# Nanobody variants against an antirestriction protein

The target is an antirestriction protein from Enterobacterales.

Target sequence: FRDSIPQWVALEPRVFGWMDRLCEDYCGGIWNLYTLNNGGAFMAPEPDDDDDETWVLFNAMNGNRAEMSPEAAGIAACLMTYSHHACRTECYAMTVHYYRLRDYALQHPECSAIMRIID

Starting nanobody, numbered sequentially along the chain: QLQLVESGGGLVQPGGSLRLSCEASGFTSSIYASGWYRQAPGKQRELVAFILSDGSTDYADSVKGRFTISRDNAKNTVYLQMNSLRPEDTAIYYCATLAWVDGSITKAEFYWGKGTPVTVSS

Predicted starting complex, target first:
């Protein structure tokens, strides 16, 4: 249910910090909130109209590089944010959101790219 | 529409203090988070501190206990008080703001300032 989690995602400025860290070309902009049928949620940059837009992400911690859509990039940034927050704070709600989003990402058409960045 | 102006940067000796300011103008009623990032030469930009609309704050581990973020709502201004400065704090400091679009809780916009340089050098 969308109302149950908007504050969690919107109150995580670290999502934007992770995007800036992962994507050298990132320069801000509009983000949309997405809710999932399994009760999870994520945010992702709003894509430009009519562009087959591809973002290049690089995770310096694991050395992996991948190209993906803005939606997939948002999923990757949120997974990094949720997992780091859940580990640091032992927050049950963030742990639940991490696994719900991870389940969605495993079925995503860009699963391989997302998993390269977050591993 | 939303505009951010940073000030307060400069040259300071190690152990010194600076206070950065970020004044927001334009459509400011939708701001729900404000903060500071920094980028040192040859390094990736990193989060320094954030303050949420409810007043809660968070800091990078490297600055905890030395930096304090605060806000003056009457002036739409966010401050970063930087104490006990070290040479590794040398960077361009960017103000950042998150605002809801059109009063929605389903769209947010992220704004950067143009940065204010800070140099900590003996």
């Amino acid at each position: 249910f969308r109302d149950s989690i908007p504050q969690w995602v919107a109150l995580e400025p670290r999502v934007f910090g992770w995007m800036d860290r992962l994507c050298e070309d990132y320069c801000g902009g509009i983000w949309n909130l997405y809710t999932l049928n399994n009760g999870g949620a994520f945010m992702a940059p709003e894509p430009d109209d009519d562009d087959d837009e591809t973002w290049v992400l690089f995770n310096a911690m694991n050395g992996n590089r991948a190209e993906m859509s803005p939606e997939a990039a948002g999923i990757a940034a949120c997974l990094m944010t949720y997992s780091h927050h859940a580990c640091r704070t032992e927050c049950y709600a963030m742990t639940v959101h991490y696994y719900r989003l991870r389940d969605y990402a495993l079925q995503h058409p860009e699963c391989s790219a997302i998993m390269r960045i977050i591993d | 529409q939303l505009q951010l102006v940073e000030s307060g940067g400069g040259l300071v000796q190690p152990g010194g203090s600076l206070r950065l300011s970020c004044e927001a103008s334009g459509f400011t009623s939708s701001i729900y988070a404000s903060g500071w990032y920094r980028q040192a030469p040859g390094k990736q930009r990193e989060l320094v501190a954030f303050i949420l609309s409810d007043g809660s704050t968070d800091y990078a581990d490297s600055v905890k206990g030395r930096f304090t973020i605060s806000r003056d709502n009457a002036k739409n201004t966010v401050y970063l008080q930087m104490n006990s400065l070290r040479p590794e704090d040398t960077a361009i400091y960017y103000c950042a703001t998150l605002a809801w679009v059109d009063g929605s809780i389903t769209k947010a916009e992220f704004y950067w300032g143009k940065g204010t340089p800070v140099t900590v050098s003996s």

All structures and binding outcomes here are computed predictions, not measurements.

## CDR3 opposite target F16

The first design makes the change F110→L in the binder's CDR3. The phenylalanine rests against target F16, and its backbone hydrogen-bonds to that of target G29. The design ranks lower than the start, which remains the incumbent. No reliable pose emerges, but leucine may cover F16 less well than a flat ring does.

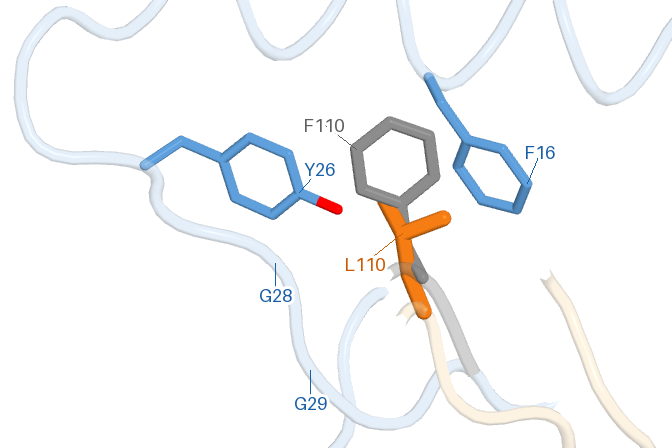
F110→L near target F16, Y26, G28 and G29, with the old side chain gray, the new one orange and target residues blue. Each close-up shows one of several predicted models, with close polar atoms joined by dashes; the description keeps to bonds found in a majority of the models.

F110→W puts a larger ring in place of the same phenylalanine against target F16. This is computed to be unfavorable, so F110 stays. The variant's placement is uncertain; possibly the indole is too bulky for the space.

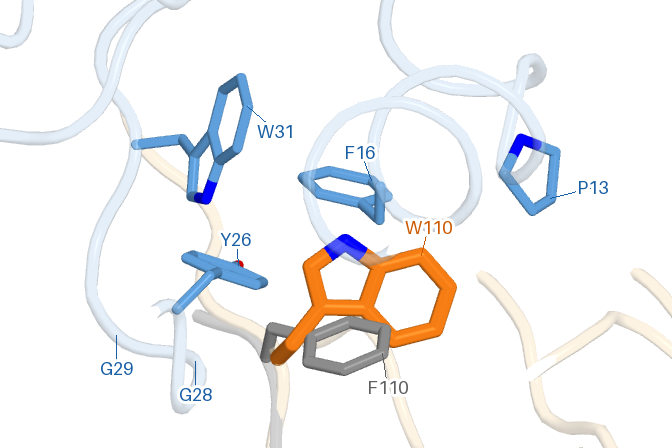
F110→W laid onto the incumbent's pose, near target P13, F16, Y26 and W31.

## CDR2 opposite target R14

In CDR2, D58→P replaces an aspartate that forms a salt bridge with target R14. The design ranks higher and becomes the incumbent. Proline makes no lasting contact with the target, so the contacts do not explain the gain, though it might restrain the local backbone usefully.

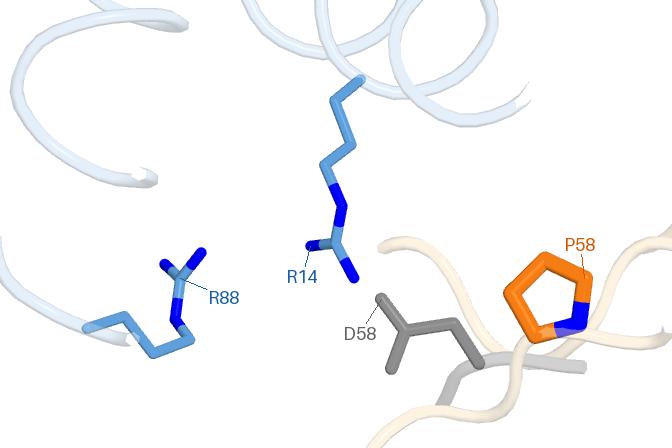
D58→P with target R14 and R88.

## The CDR3 side chains

With P58 in place, F110→W again swaps out the ring lying against target F16. It is predicted to be severely damaging and is dropped. There is no dependable pose to inspect, but proline in CDR2 apparently does nothing to make room for tryptophan.

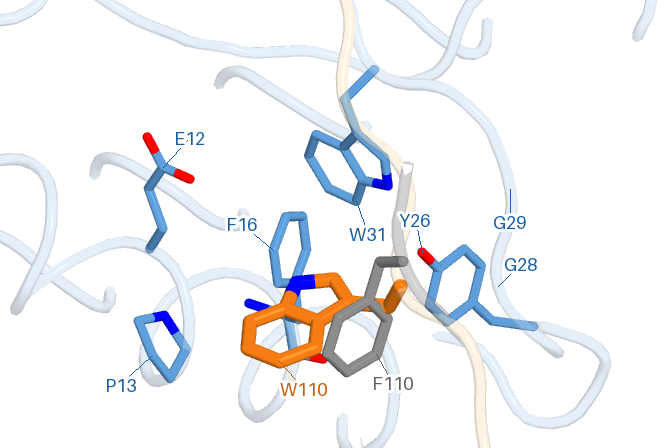
F110→W superimposed on the P58 incumbent, among target E12, P13, F16, Y26 and W31.

K107→I changes a lysine that lies along target I30 and N32 and pairs with target E46. The design ranks far below the incumbent, and lysine stays. The complex cannot be modelled with confidence. Isoleucine has no charge to offer E46, and its branched shape may also sit poorly against the target strand.

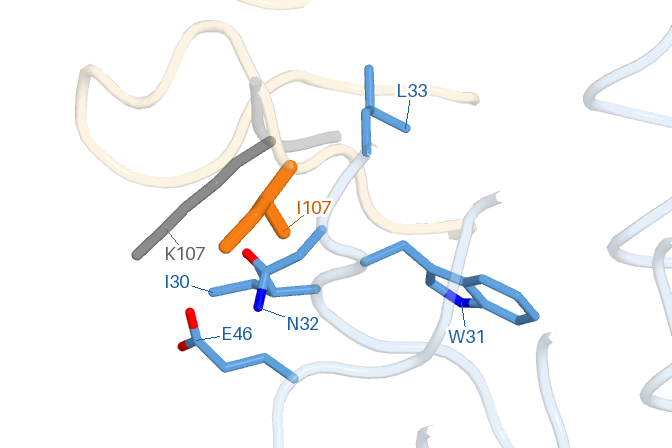
K107→I laid onto the incumbent's pose, beside target I30, N32 and E46.

Near the beginning of CDR3, L98→Y replaces a leucine touching target E12 and F16. This variant is expected to be a much weaker binder, so L98 is retained. Its contacts are uncertain, but a long, rigid phenol probably crowds a space that suits leucine.

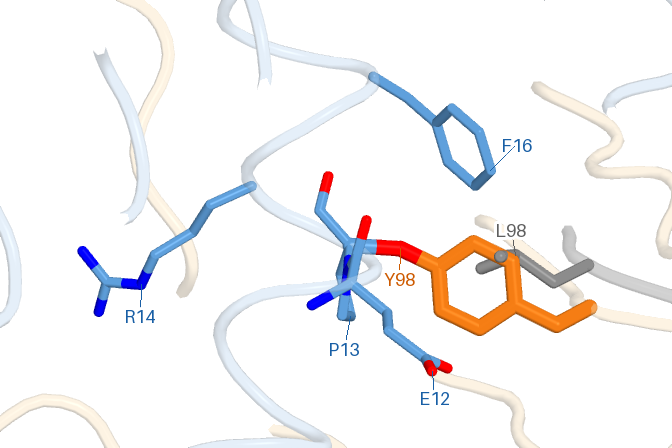
L98→Y with target E12, P13, R14 and F16.

F110→I exchanges the ring on target F16 for a branched aliphatic group. The change is computed to be unfavorable and is not kept. Isoleucine touches target F16 and G28 and preserves the backbone bond to G29, while binder Q44 gains a hydrogen bond to the backbone of target R21. Simply reaching F16 seems insufficient, which suggests that the aromatic face matters.

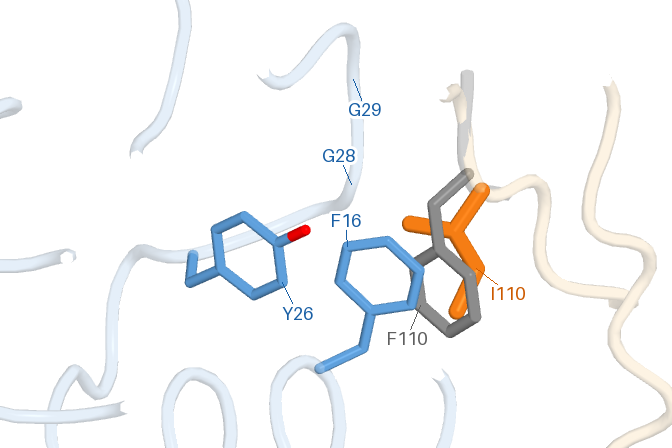
F110→I beside target F16, Y26, G28 and G29.

## CDR2 and CDR1 along target residues 9 to 13

L52→Y alters a CDR2 leucine that sits against target V9 and A10. It is predicted to be advantageous and joins P58 in the incumbent. The tyrosine lies on target P13 instead; binder Y32 gains contact with target L11, and binder K107 loses its contact with target N32. Aromatic rings stack well on proline, which may account for the gain.

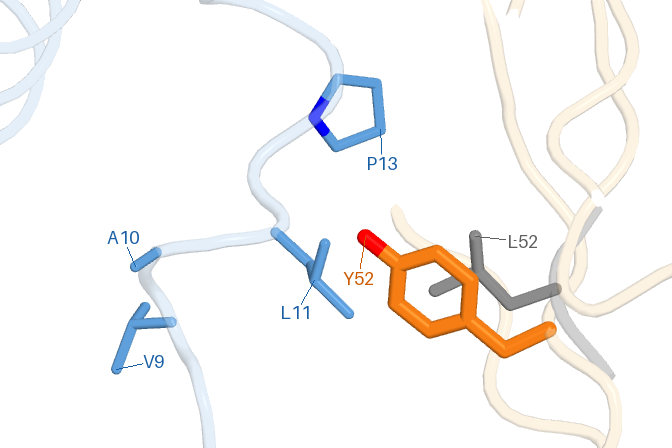
L52→Y with target V9, A10, L11 and P13.

In CDR1, Y32→L replaces the tyrosine that now touches target L11. The design ranks much lower, leaving the incumbent unchanged. Without a trustworthy pose the reason is a guess, but leucine may lack the reach or the flat surface needed there.

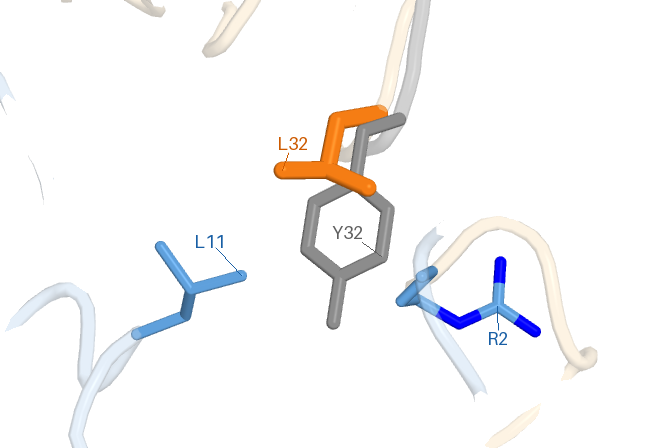
Y32→L overlaid on the incumbent's pose, with target R2 and L11.

## CDR3 opposite target E46

K107→R substitutes another basic residue for the lysine paired with target E46. The result is expected to be a stronger binder, and the incumbent now carries L52→Y/D58→P/K107→R. Arginine keeps the salt bridge. Elsewhere, binder D61 pairs with target R88, and binder F110 reaches target Y26. The longer side chain and broad guanidinium group may hold E46 while letting these other contacts settle.

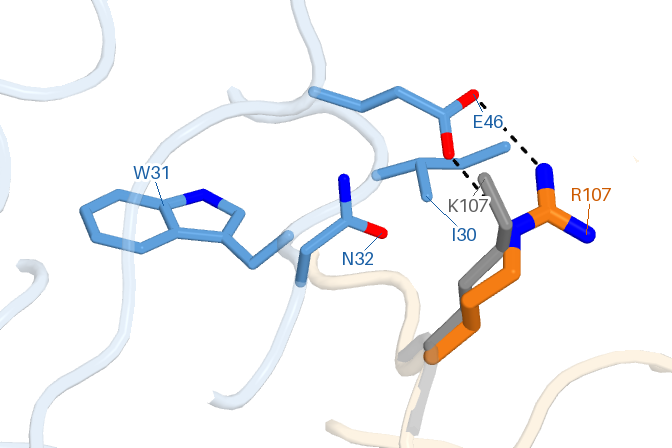
K107→R beside target I30, W31, N32 and E46.

R107→Y puts a phenol where that arginine meets target E46. It is computed to be strongly unfavorable, so arginine remains. No convincing pose is found. Isoleucine and tyrosine differ in shape but are both neutral, which points to positive charge as the requirement here.

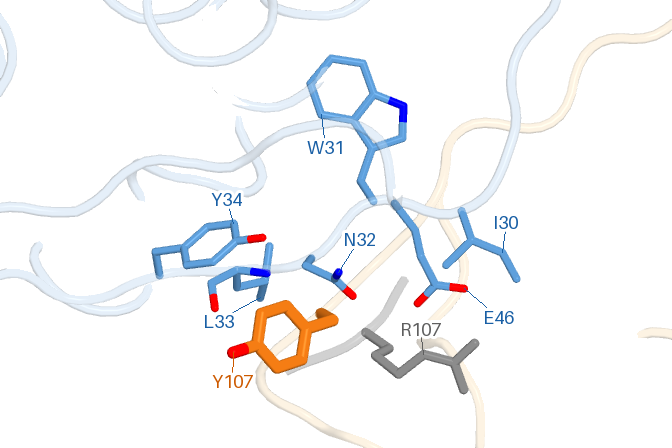
R107→Y laid onto the incumbent's pose, along target I30 to Y34 and E46.

## The end of CDR3 and the edge of CDR2

F110→M brings a flexible side chain to a position now touching both target F16 and Y26. The design ranks far lower and is set aside. The binder shifts, and methionine meets target P13 and F16 without the Y26 contact or the backbone bond to G29. Binder E109 comes against target G29, while binder Y111 leaves target G28 and G29, and binder W112 leaves target D20. The phenyl ring plausibly helps seat this whole stretch.

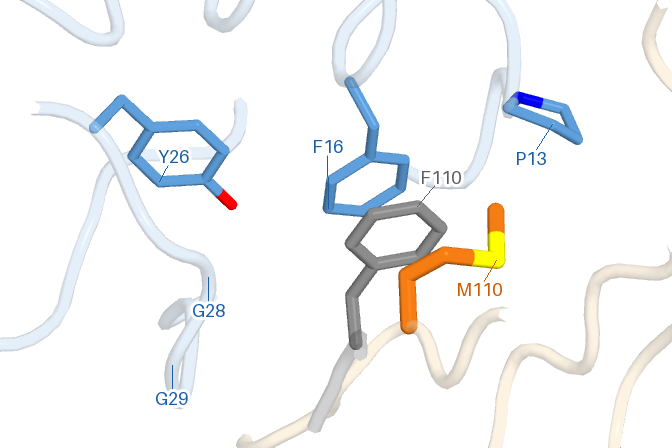
F110→M with target P13, F16, Y26, G28 and G29.

F110→L is next applied to the same incumbent, replacing the ring against target F16 and Y26. In this setting it is predicted to be highly damaging, and F110 is kept. Leucine still touches F16, but the pose moves and the backbone bond to target G29 disappears. Binder Y111 and W112 lose the same contacts as with methionine, again suggesting that hydrophobicity alone is not enough.

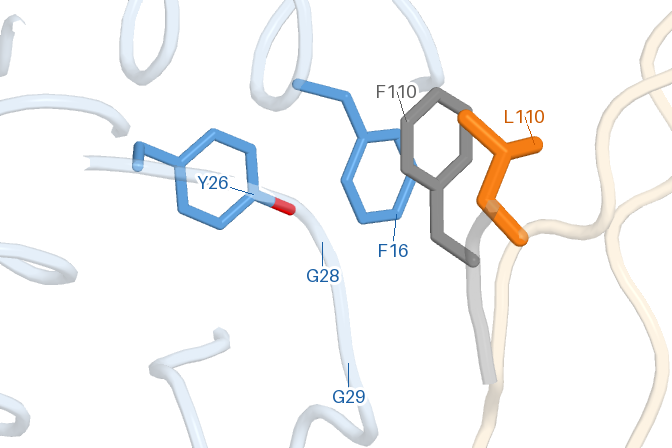
F110→L in the R107 background, near target F16, Y26, G28 and G29.

One residue along, Y111→N replaces a tyrosine lying over target G28 and G29. The change is predicted to be tolerated, ranking about level with the incumbent, and is not adopted. Asparagine has no persistent target contact, while binder Y52 gains a hydrogen bond to target E12 and binder P58 touches target A10. Either the ring contributes little or those gains offset its loss.

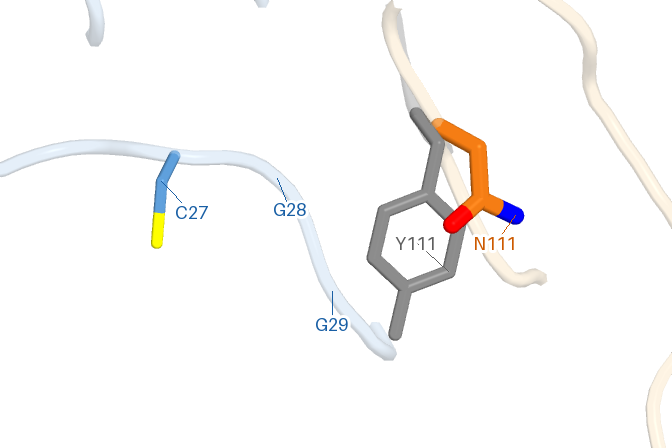
Y111→N beside target C27, G28 and G29.

Back in CDR2, P58→D restores the starting aspartate in place of a proline with no stable partner on the target. This design ranks higher and takes over as the incumbent. Aspartate re-forms the salt bridge with target R14, although it sits near the like charge of target E12, and binder F110 loses contact with target Y26. The opposite change ranked higher earlier, so the value of this salt bridge may depend on Y52, R107 or both. The contacts alone do not explain the reversal.

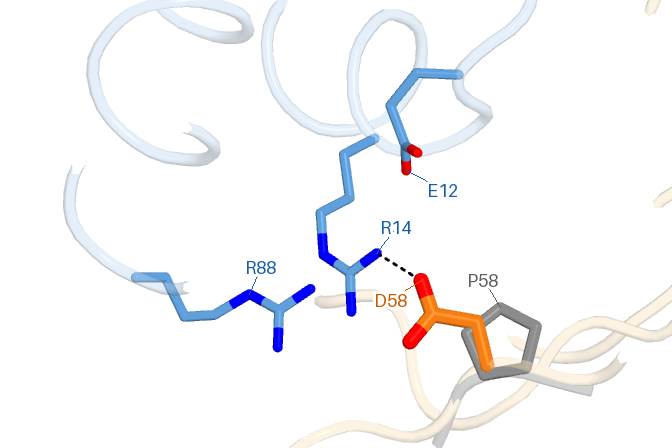
P58→D with target E12, R14 and R88.

F110→V places a small branched residue where phenylalanine meets target F16 and bonds to the backbone of target G29. A much weaker binder is expected, and the incumbent stands. Valine preserves both interactions. Binder Y37, R45 and V101 gain contacts with target P13, D20 and I30 respectively, but binder L98 and W100 come off target L11, and W100 also leaves target L33. Valine probably underfills the site, disturbing packing across CDR3.

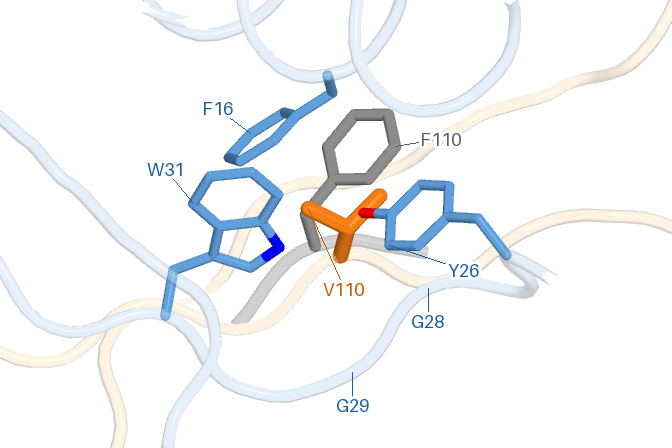
F110→V among target F16, Y26, G28, G29 and W31.

Y111→T exchanges the tyrosine, here resting on target G29, for a small polar residue. The design ranks about the same, so Y111 stays. Threonine does not consistently touch the target, binder D61 loses its salt bridge with target R88, and binder L98 parts from target L11. Together with the asparagine result, this suggests that the side chain at 111 matters little.

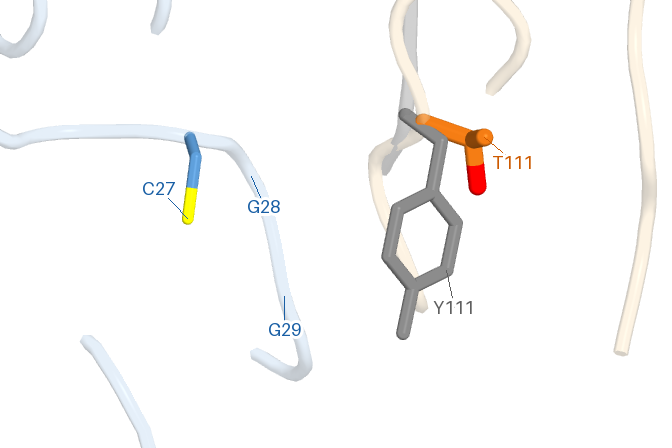
Y111→T beside target C27, G28 and G29.

## The whole interface

The best design carries L52→Y/K107→R, with position 58 back at aspartate. It ranks far higher than the start, and its interface is predicted with moderate confidence.

Final sequence: QLQLVESGGGLVQPGGSLRLSCEASGFTSSIYASGWYRQAPGKQRELVAFIYSDGSTDYADSVKGRFTISRDNAKNTVYLQMNSLRPEDTAIYYCATLAWVDGSITRAEFYWGKGTPVTVSS

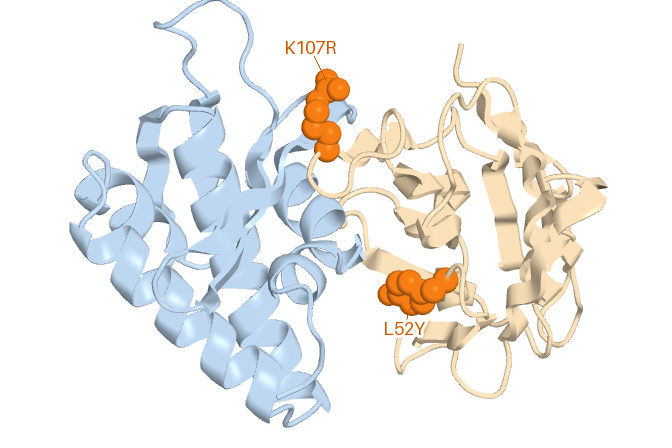
The final complex, with the target pale blue, the binder pale orange and the side chains from L52→Y/K107→R as orange spheres.

The predictions favor a binder whose CDR3 runs along the target strand, with T106, A108 and F110 bonding backbone to backbone with target L33, W31 and G29. Position 110 wants phenylalanine against target F16, and position 107 wants a positive charge facing target E46, preferably arginine. Around target L11, P13 and F16, the favored binder residues are tyrosine at 32 and 52 and leucine at 98. Binder W100 on target L11 and L33, and the framework salt bridge from R45 to target D20, also belong to the modelled interface, though neither position is varied.

Position 58 depends on context, with aspartate favored once Y52 and R107 are present, while 111 accepts small polar residues. The predictions argue against aliphatic residues, methionine or tryptophan at 110, neutral replacements at 107, tyrosine at 98 and leucine at 32.